Researcher: The target is the bacterial regulatory protein RecX: MNDREYALRKARLMAEKGWGNFPIRLALMDLKIPEGLVDDALNRVSKEFGEEERITMLLEKRKGLEREKMIRFLTGRGFAFEKIFEILGGVDS

The starting binder is a nanobody, numbered sequentially along its chain: QVQLVESGGGLVQAGGSLRLSCAASGSEVVYFGRGWYRQAPGKQRELVAAINPLDKIKYADSVKGRFTLSRDNAKNTVYLQMNSLKPEDTAVYYCNVGRKGNYWGQGTQVTVSS

Backbone model:
């Protein structure tokens, strides 16, 4: 398996488990995959299963958590606060 | 798909009170921000009151001190208690779930007579 195929496979597996793009990037970089292939894998996975879809999946899988704990769980999965609140909505001050 | 049902509107004299309800379908709605907006004839829809995912509440200046937003998570319902109503409050009131895509209810008419 070449680096391109491995990077894409790894990124897909992590996205399907509900990881954000930042942890996926860090995992691929730690495997010494060239930056261009890391970028390419992340771009492809984002088109296939975007962070918004991953967050929505986790909301369903982990329903029952208190709201604050859910938000902490999502940030622990590497989703930015701004992305989380964009999806959840509401008027901030 | 989230479905929203507003209720509690009606005709009331100035100085009176109404309580609006917005029931939502979908168990994940408890994690979302909720809001009330209103639209008077010939005007654009405007914010009345909203609550974010961390339970912080914001009111339009025109309703502060008169309207109170509350949430019942067990029923997936938000309420808008409207006191000291004025003819200027006459509008169709819509609830909203702050999910991407902006889900809106069908609206409930509030009419405040002099």
């Amino acid at each position: 398996m070449n680096d391109r195929e491995y990077a894409l496979r790894k990124a897909r597996l992590m996205a399907e488990k509900g990881w954000g793009n930042f942890p996926i990037r860090l995992a691929l970089m730690d495997l010494k995959i060239p930056e261009g292939l890391v970028d390419d894998a992340l771009n492809r996975v984002s088109k296939e299963f975007g962070e918004e879809e991953r967050i929505t999946m986790l909301l369903e899988k982990r329903k029952g958590l208190e709201r604050e704990k859910m938000i902490r769980f999502l940030t622990g999965r590497g989703f930015a606060f701004e992305k989380i609140f964009e999806i959840l909505g509401g008027v901030d001050s | 798909q989230v479905q929203l049902v507003e209720s509690g509107g009606g005709l009331v004299q100035a100085g009176g009170s109404l309580r609006l309800s917005c029931a939502a379908s979908g168990s994940e709605v408890v994690y979302f921000g909720r809001g009330w907006y209103r639209q008077a004839p010939g005007k654009q829809r405007e914010l009345v009151a909203a609550i974010n995912p961390l339970d912080k509440i914001k009111y339009a200046d025109s309703v502060k001190g008169r309207f109170t937003l509350s949430r019942d998570n067990a029923k997936n319902t938000v309420y808008l208690q409207m006191n000291s109503l004025k003819p200027e409050d006459t509008a169709v009131y819509y609830c909203n779930v702050g999910r991407k895509g902006n889900y809106w209810g069908q609206g409930t008419q509030v009419t405040v007579s002099s």

Modeller: All structures and binding effects here are model predictions, not experimental findings.

Researcher: Does binding survive G98S intact?

Modeller: No, it is predicted to weaken, so the starting design remains the reference. G98, in the binder's CDR3, forms a backbone-to-backbone hydrogen bond with target G89. With serine there is no reliable docked arrangement, perhaps because such a close approach leaves little room for a side chain.

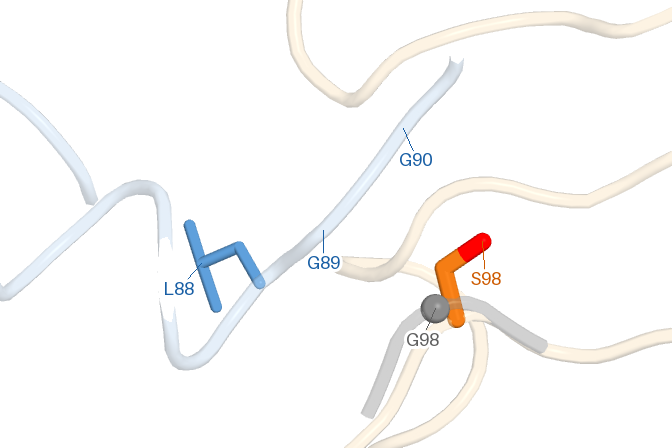
G98S near target L88, G89 and G90, with the old side chain gray, the new one orange and target residues blue. Throughout, dashed lines are the polar contacts of just the one model drawn; the text goes by what most predictions agree on, which may be fewer bonds.

Researcher: Is A50W bad news for binding?

Modeller: No, predicted binding rises, and this becomes the reference. In CDR2, alanine rests against target V91. Tryptophan keeps that contact and hydrogen-bonds to the target's G89 backbone, which may help secure this loop. Binder P53 also gains contact with target G90, while framework L47 leaves V91.

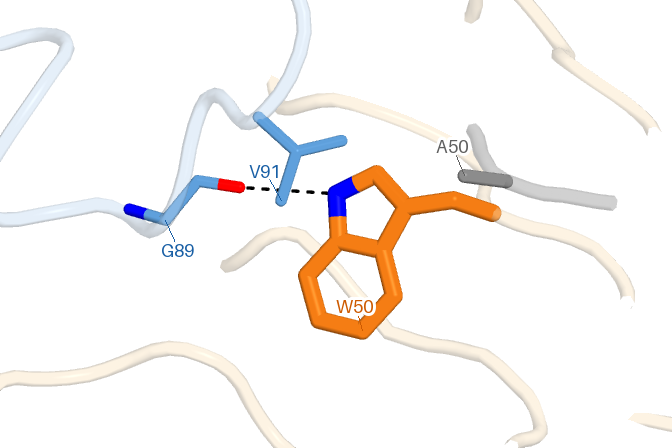
A50W beside target G89 and V91.

Researcher: Would the N102R variant outcompete the reference?

Modeller: Plausibly yes, by the predictions, so it is carried forward. The CDR3 asparagine has no lasting contact. Arginine, longer and positively charged, lies against target E52, forms a salt bridge with it and hydrogen-bonds to target T56. Elsewhere, binder E28 settles against target L59 and E60, and binder Y37 bonds to the target's S93 backbone.

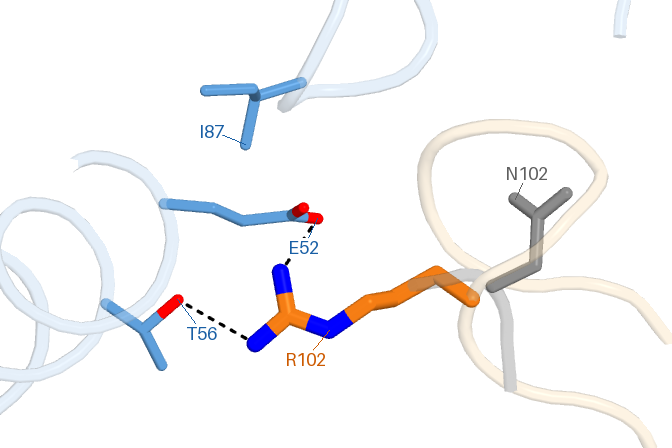
N102R with target E52, T56 and I87, the old binder laid onto the new pose.

Researcher: What is the effect of E28I?

Modeller: Positive, as modelled, and it joins the reference. The CDR1 glutamate touches target L59 and E60, putting two negative charges close together. Isoleucine keeps both contacts, probably benefiting from the lost repulsion and a better hydrophobic match to L59.

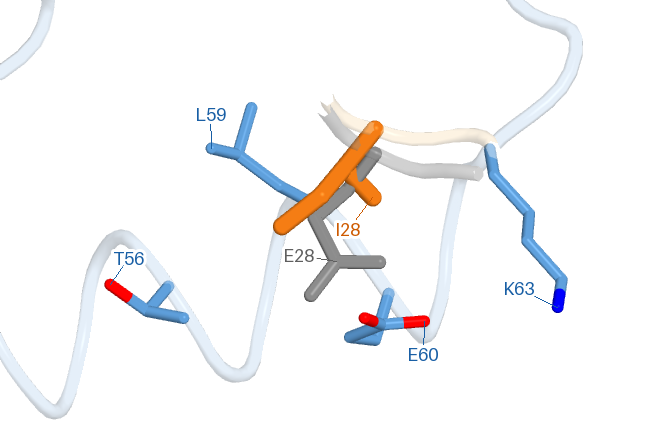
E28I among target T56, L59, E60 and K63.

Researcher: Does F32L undermine what the reference does well?

Modeller: Yes, predicted binding falls, and phenylalanine stays. This CDR1 ring spans target L59 and L88, whereas leucine reaches only L88. Binder R102 also loses its packing against target E52 and its bond to T56. New contacts from binder V30 and N52 apparently do not compensate.

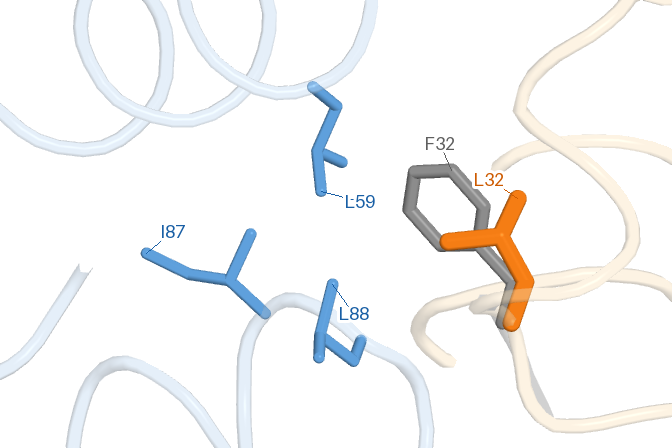
F32L beside target L59, I87 and L88.

Researcher: Does binding hold up with G33Y?

Modeller: No, it is predicted to weaken sharply, so the substitution is dropped. The backbone of G33, in CDR1, hydrogen-bonds to that of target L88. Tyrosine yields no dependable complex, suggesting that its ring cannot fit where the chains meet.

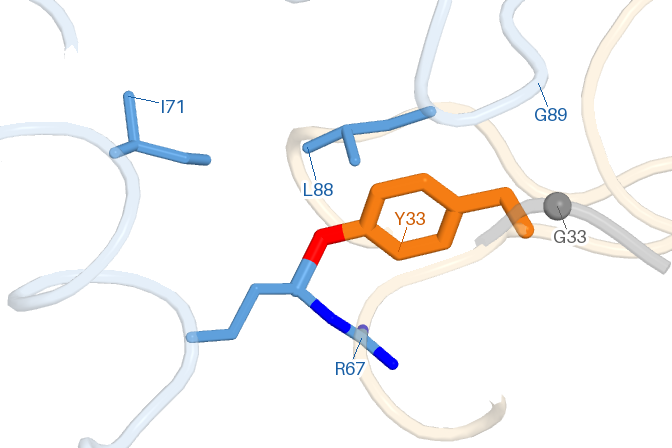
G33Y near target R67, I71, L88 and G89.

Researcher: Is F32T bad news?

Modeller: Yes, predicted binding suffers badly, and the reference stands. Small, polar threonine touches target L88 but not L59, probably leaving that hydrophobic patch poorly covered. Binder N52 gains target F85, but binder W50 no longer rests against G89, and R102 again loses its E52 packing and T56 bond.

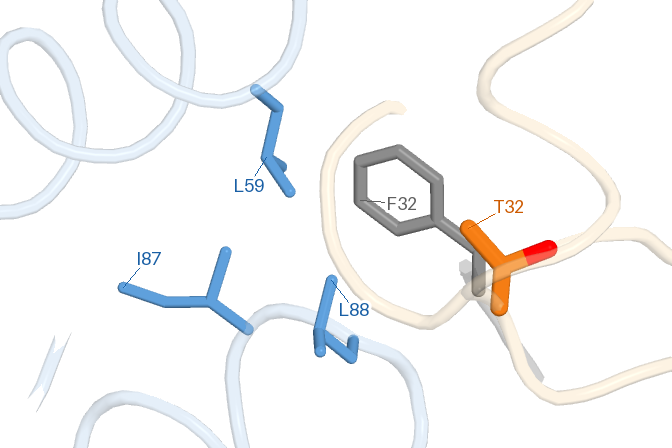
F32T beside target L59, I87 and L88.

Researcher: Would N52L beat the reference for the target?

Modeller: Plausibly it would lose, given the predictions, so asparagine stays. In CDR2 it only grazes target F85, G89 and G90. Leucine sits against G90, and binder V30 gains a backbone bond to target R67, but binder L54 comes off F85. That lost hydrophobic contact may outweigh the gains.

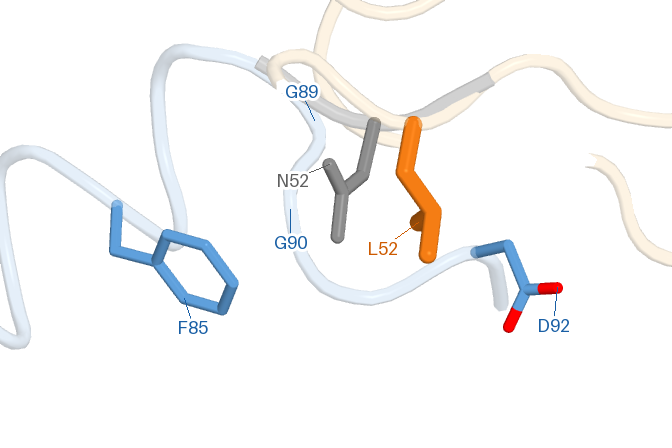
N52L near target F85, G89, G90 and D92.

Researcher: How would you sum up the effect of G33P?

Modeller: Strongly negative in the predictions, with no credible docking, so glycine stays. Proline restricts the backbone and lacks an amide hydrogen, either of which could disrupt the pairing with target L88. Together with tyrosine, it suggests this position needs glycine's small size or flexibility.

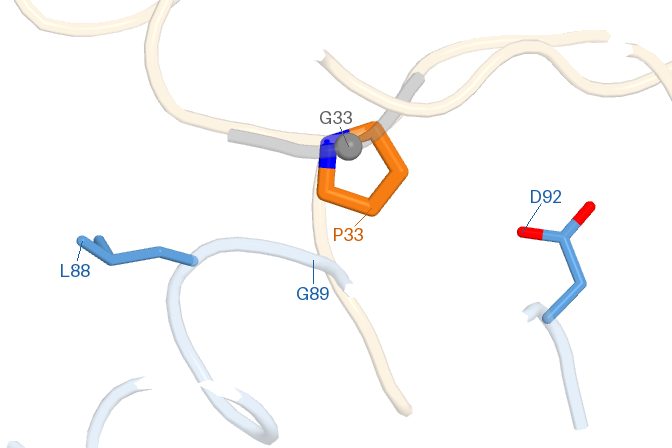
G33P near target L88, G89 and D92.

Researcher: Does G98M undercut the reference?

Modeller: Yes, computed binding weakens, and it is set aside. In this reference, glycine just brushes target I87, L88 and G89. Methionine presses against G89, but binder R99 and R102 both lose their salt bridges to target E52. Adding a side chain here seems to displace CDR3.

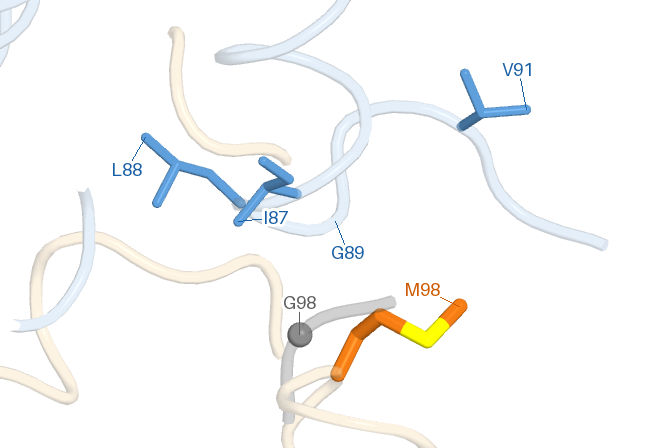
G98M among target I87, L88, G89 and V91.

Researcher: Does binding survive S27D?

Modeller: Yes, it is predicted to stay about the same, and the reference keeps serine. That CDR1 residue hardly meets target K63, while aspartate contacts it and forms a salt bridge. The pairing may gain little over each charge's interactions with water.

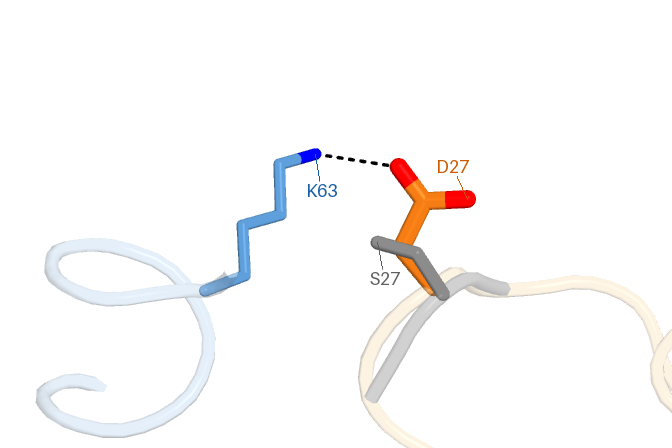
S27D beside target K63.

Researcher: Does I28L spell trouble for binding?

Modeller: Yes, predicted binding suffers, so isoleucine stays. Leucine keeps target L59 and E60 and adds K63, while binder N52 picks up target F85. However, binder R102 loses its E52 packing and T56 bond. The different branching may shift how the binder sits against this helix.

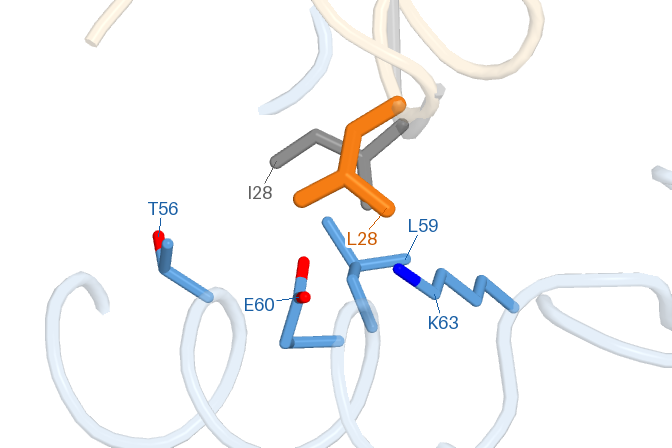
I28L among target T56, L59, E60 and K63.

Researcher: Would the Y31F variant outcompete the reference?

Modeller: No, it is expected to lose and is not kept. The CDR1 tyrosine nestles among target L59, L65, R67 and M70 and hydrogen-bonds to the backbone of G64 and L65. Phenylalanine retains most of the packing, trading L65 for K63, but loses those bonds. The hydroxyl probably anchors the ring to this loop.

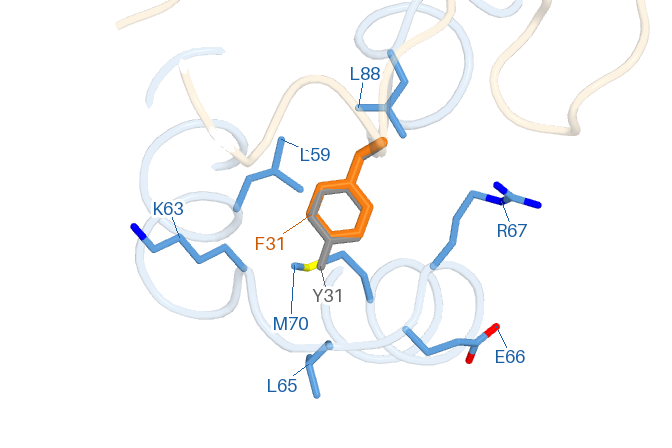
Y31F amid target L59, K63, L65, R67 and M70.

Researcher: And the effect of Y31I, briefly?

Modeller: Strongly negative, as modelled, so tyrosine stays. No trustworthy bound arrangement emerges. Isoleucine has neither the hydroxyl nor the broad ring, and its larger penalty compared with phenylalanine suggests that both matter.

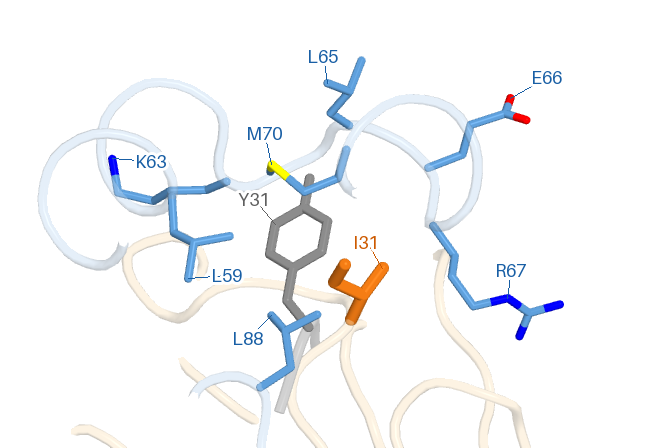
Y31I amid target L59, K63, L65, R67 and M70.

Researcher: Does V30Y+Y103W undermine the reference's strengths?

Modeller: No, it is predicted to build on them and becomes the reference. In CDR1, valine has no persistent contact, while tyrosine lies against target R67, and aromatic rings pair well with arginine. In CDR3, tyrosine skims target T56, while tryptophan makes no stable contact. The substitutions arrive together, so neither can be credited alone.

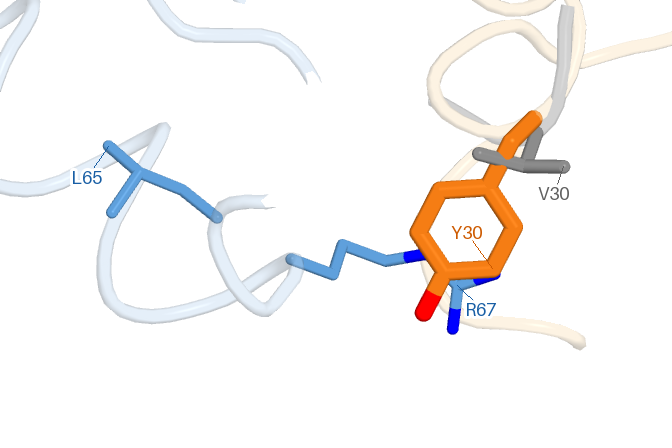
V30Y near target L65 and R67.

Researcher: Does binding survive F32L in this new reference?

Modeller: No, it is again predicted to weaken, so phenylalanine stays. Leucine holds target L88 and loses L59, although binder R99 gains target I87. This time R102 loses nothing, which points to the missing L59 contact as the common cost.

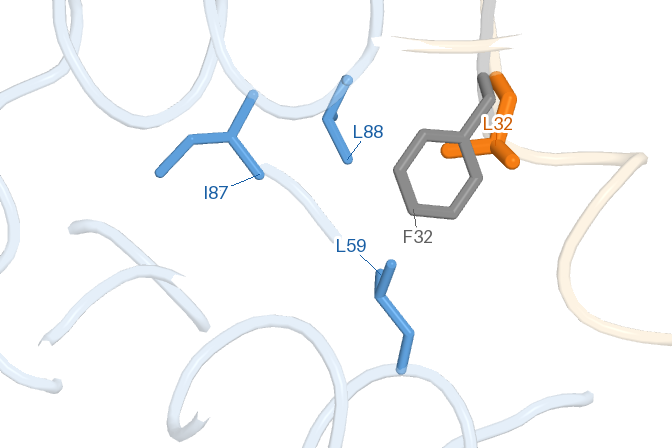
F32L with target L59, I87 and L88.

Researcher: Is the reversion W50A bad news?

Modeller: No, the prediction is roughly neutral, and the reference keeps tryptophan. Alanine gives up the packing and backbone hydrogen bond at target G89, and only grazes V91. The contacts do not explain why this costs so little; the substitutions added since A50W may make tryptophan dispensable.

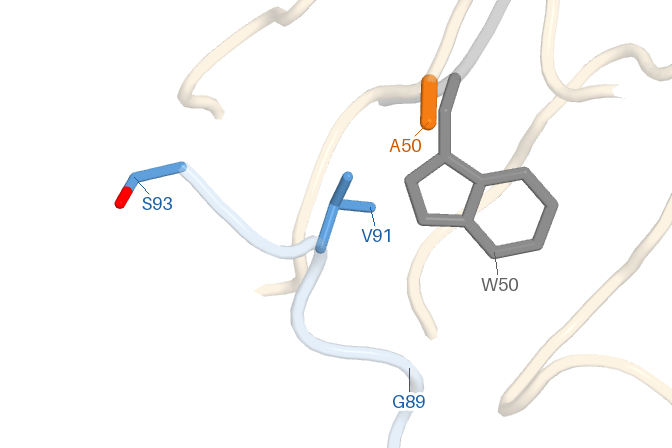
W50A near target G89, V91 and S93.

Researcher: Would D55Y outcompete the reference?

Modeller: Plausibly not; they look evenly matched in the predictions, so aspartate stays. In CDR2 it forms a salt bridge with target R67. Tyrosine lies against that arginine instead, and the binder's framework R71 is no longer close to R67's like charge. These changes may roughly cancel.

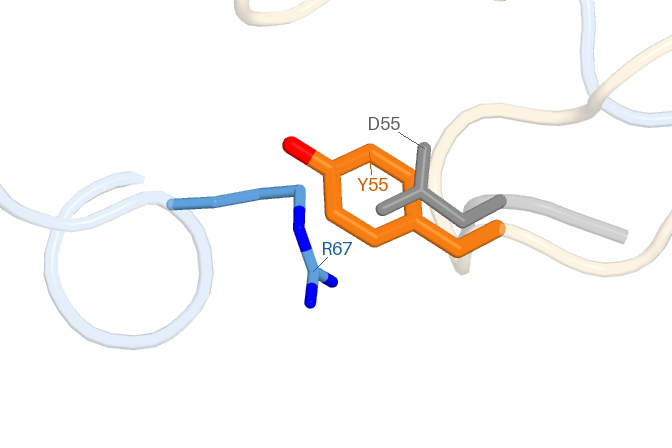
D55Y beside target R67.

Researcher: Which design comes out best overall?

Modeller: The one carrying E28I+V30Y+A50W+N102R+Y103W, with a confidently modelled interface and far better predicted binding than the start. Its sequence is: QVQLVESGGGLVQAGGSLRLSCAASGSIVYYFGRGWYRQAPGKQRELVAWINPLDKIKYADSVKGRFTLSRDNAKNTVYLQMNSLKPEDTAVYYCNVGRKGRWWGQGTQVTVSS

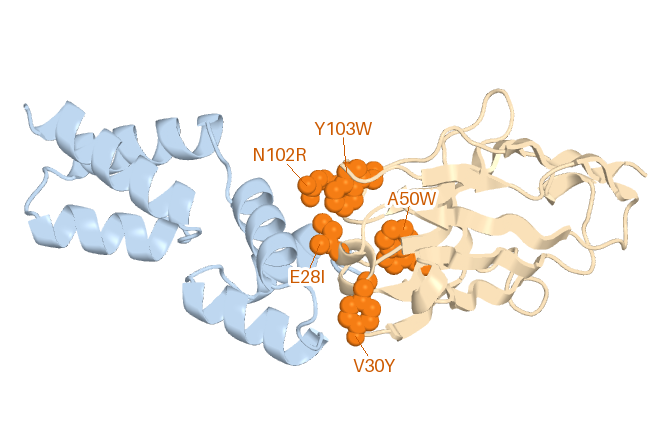
The final complex, with the target pale blue, the binder pale orange and side chains that differ from the start as orange spheres.

Researcher: What does this target want from a binder?

Modeller: The predictions favor an aromatic core in CDR1: Y31 bonding to the target's G64 and L65 backbone, and F32 spanning target L59 and L88. They favor glycine at binder positions 33 and 98, close to the target's L88 and G89 backbone, and isoleucine over glutamate or leucine at 28, facing target L59 and E60.

Around that core, they favor positive charge toward target E52, supplied by binder R99 and R102, and retaining the hydrophobic contacts of binder P53 and L54 with target F85. Y30 and W103 are supported only as a pair. There is latitude at binder 27, 50 and 55, where the alternatives are predicted to bind about equally well in the later designs.

The predictions argue against replacing either glycine, shrinking the rings at 31 or 32, removing the Y31 hydroxyl, putting leucine at binder 52, or adding a contact at the expense of CDR3's hold on target E52 and T56.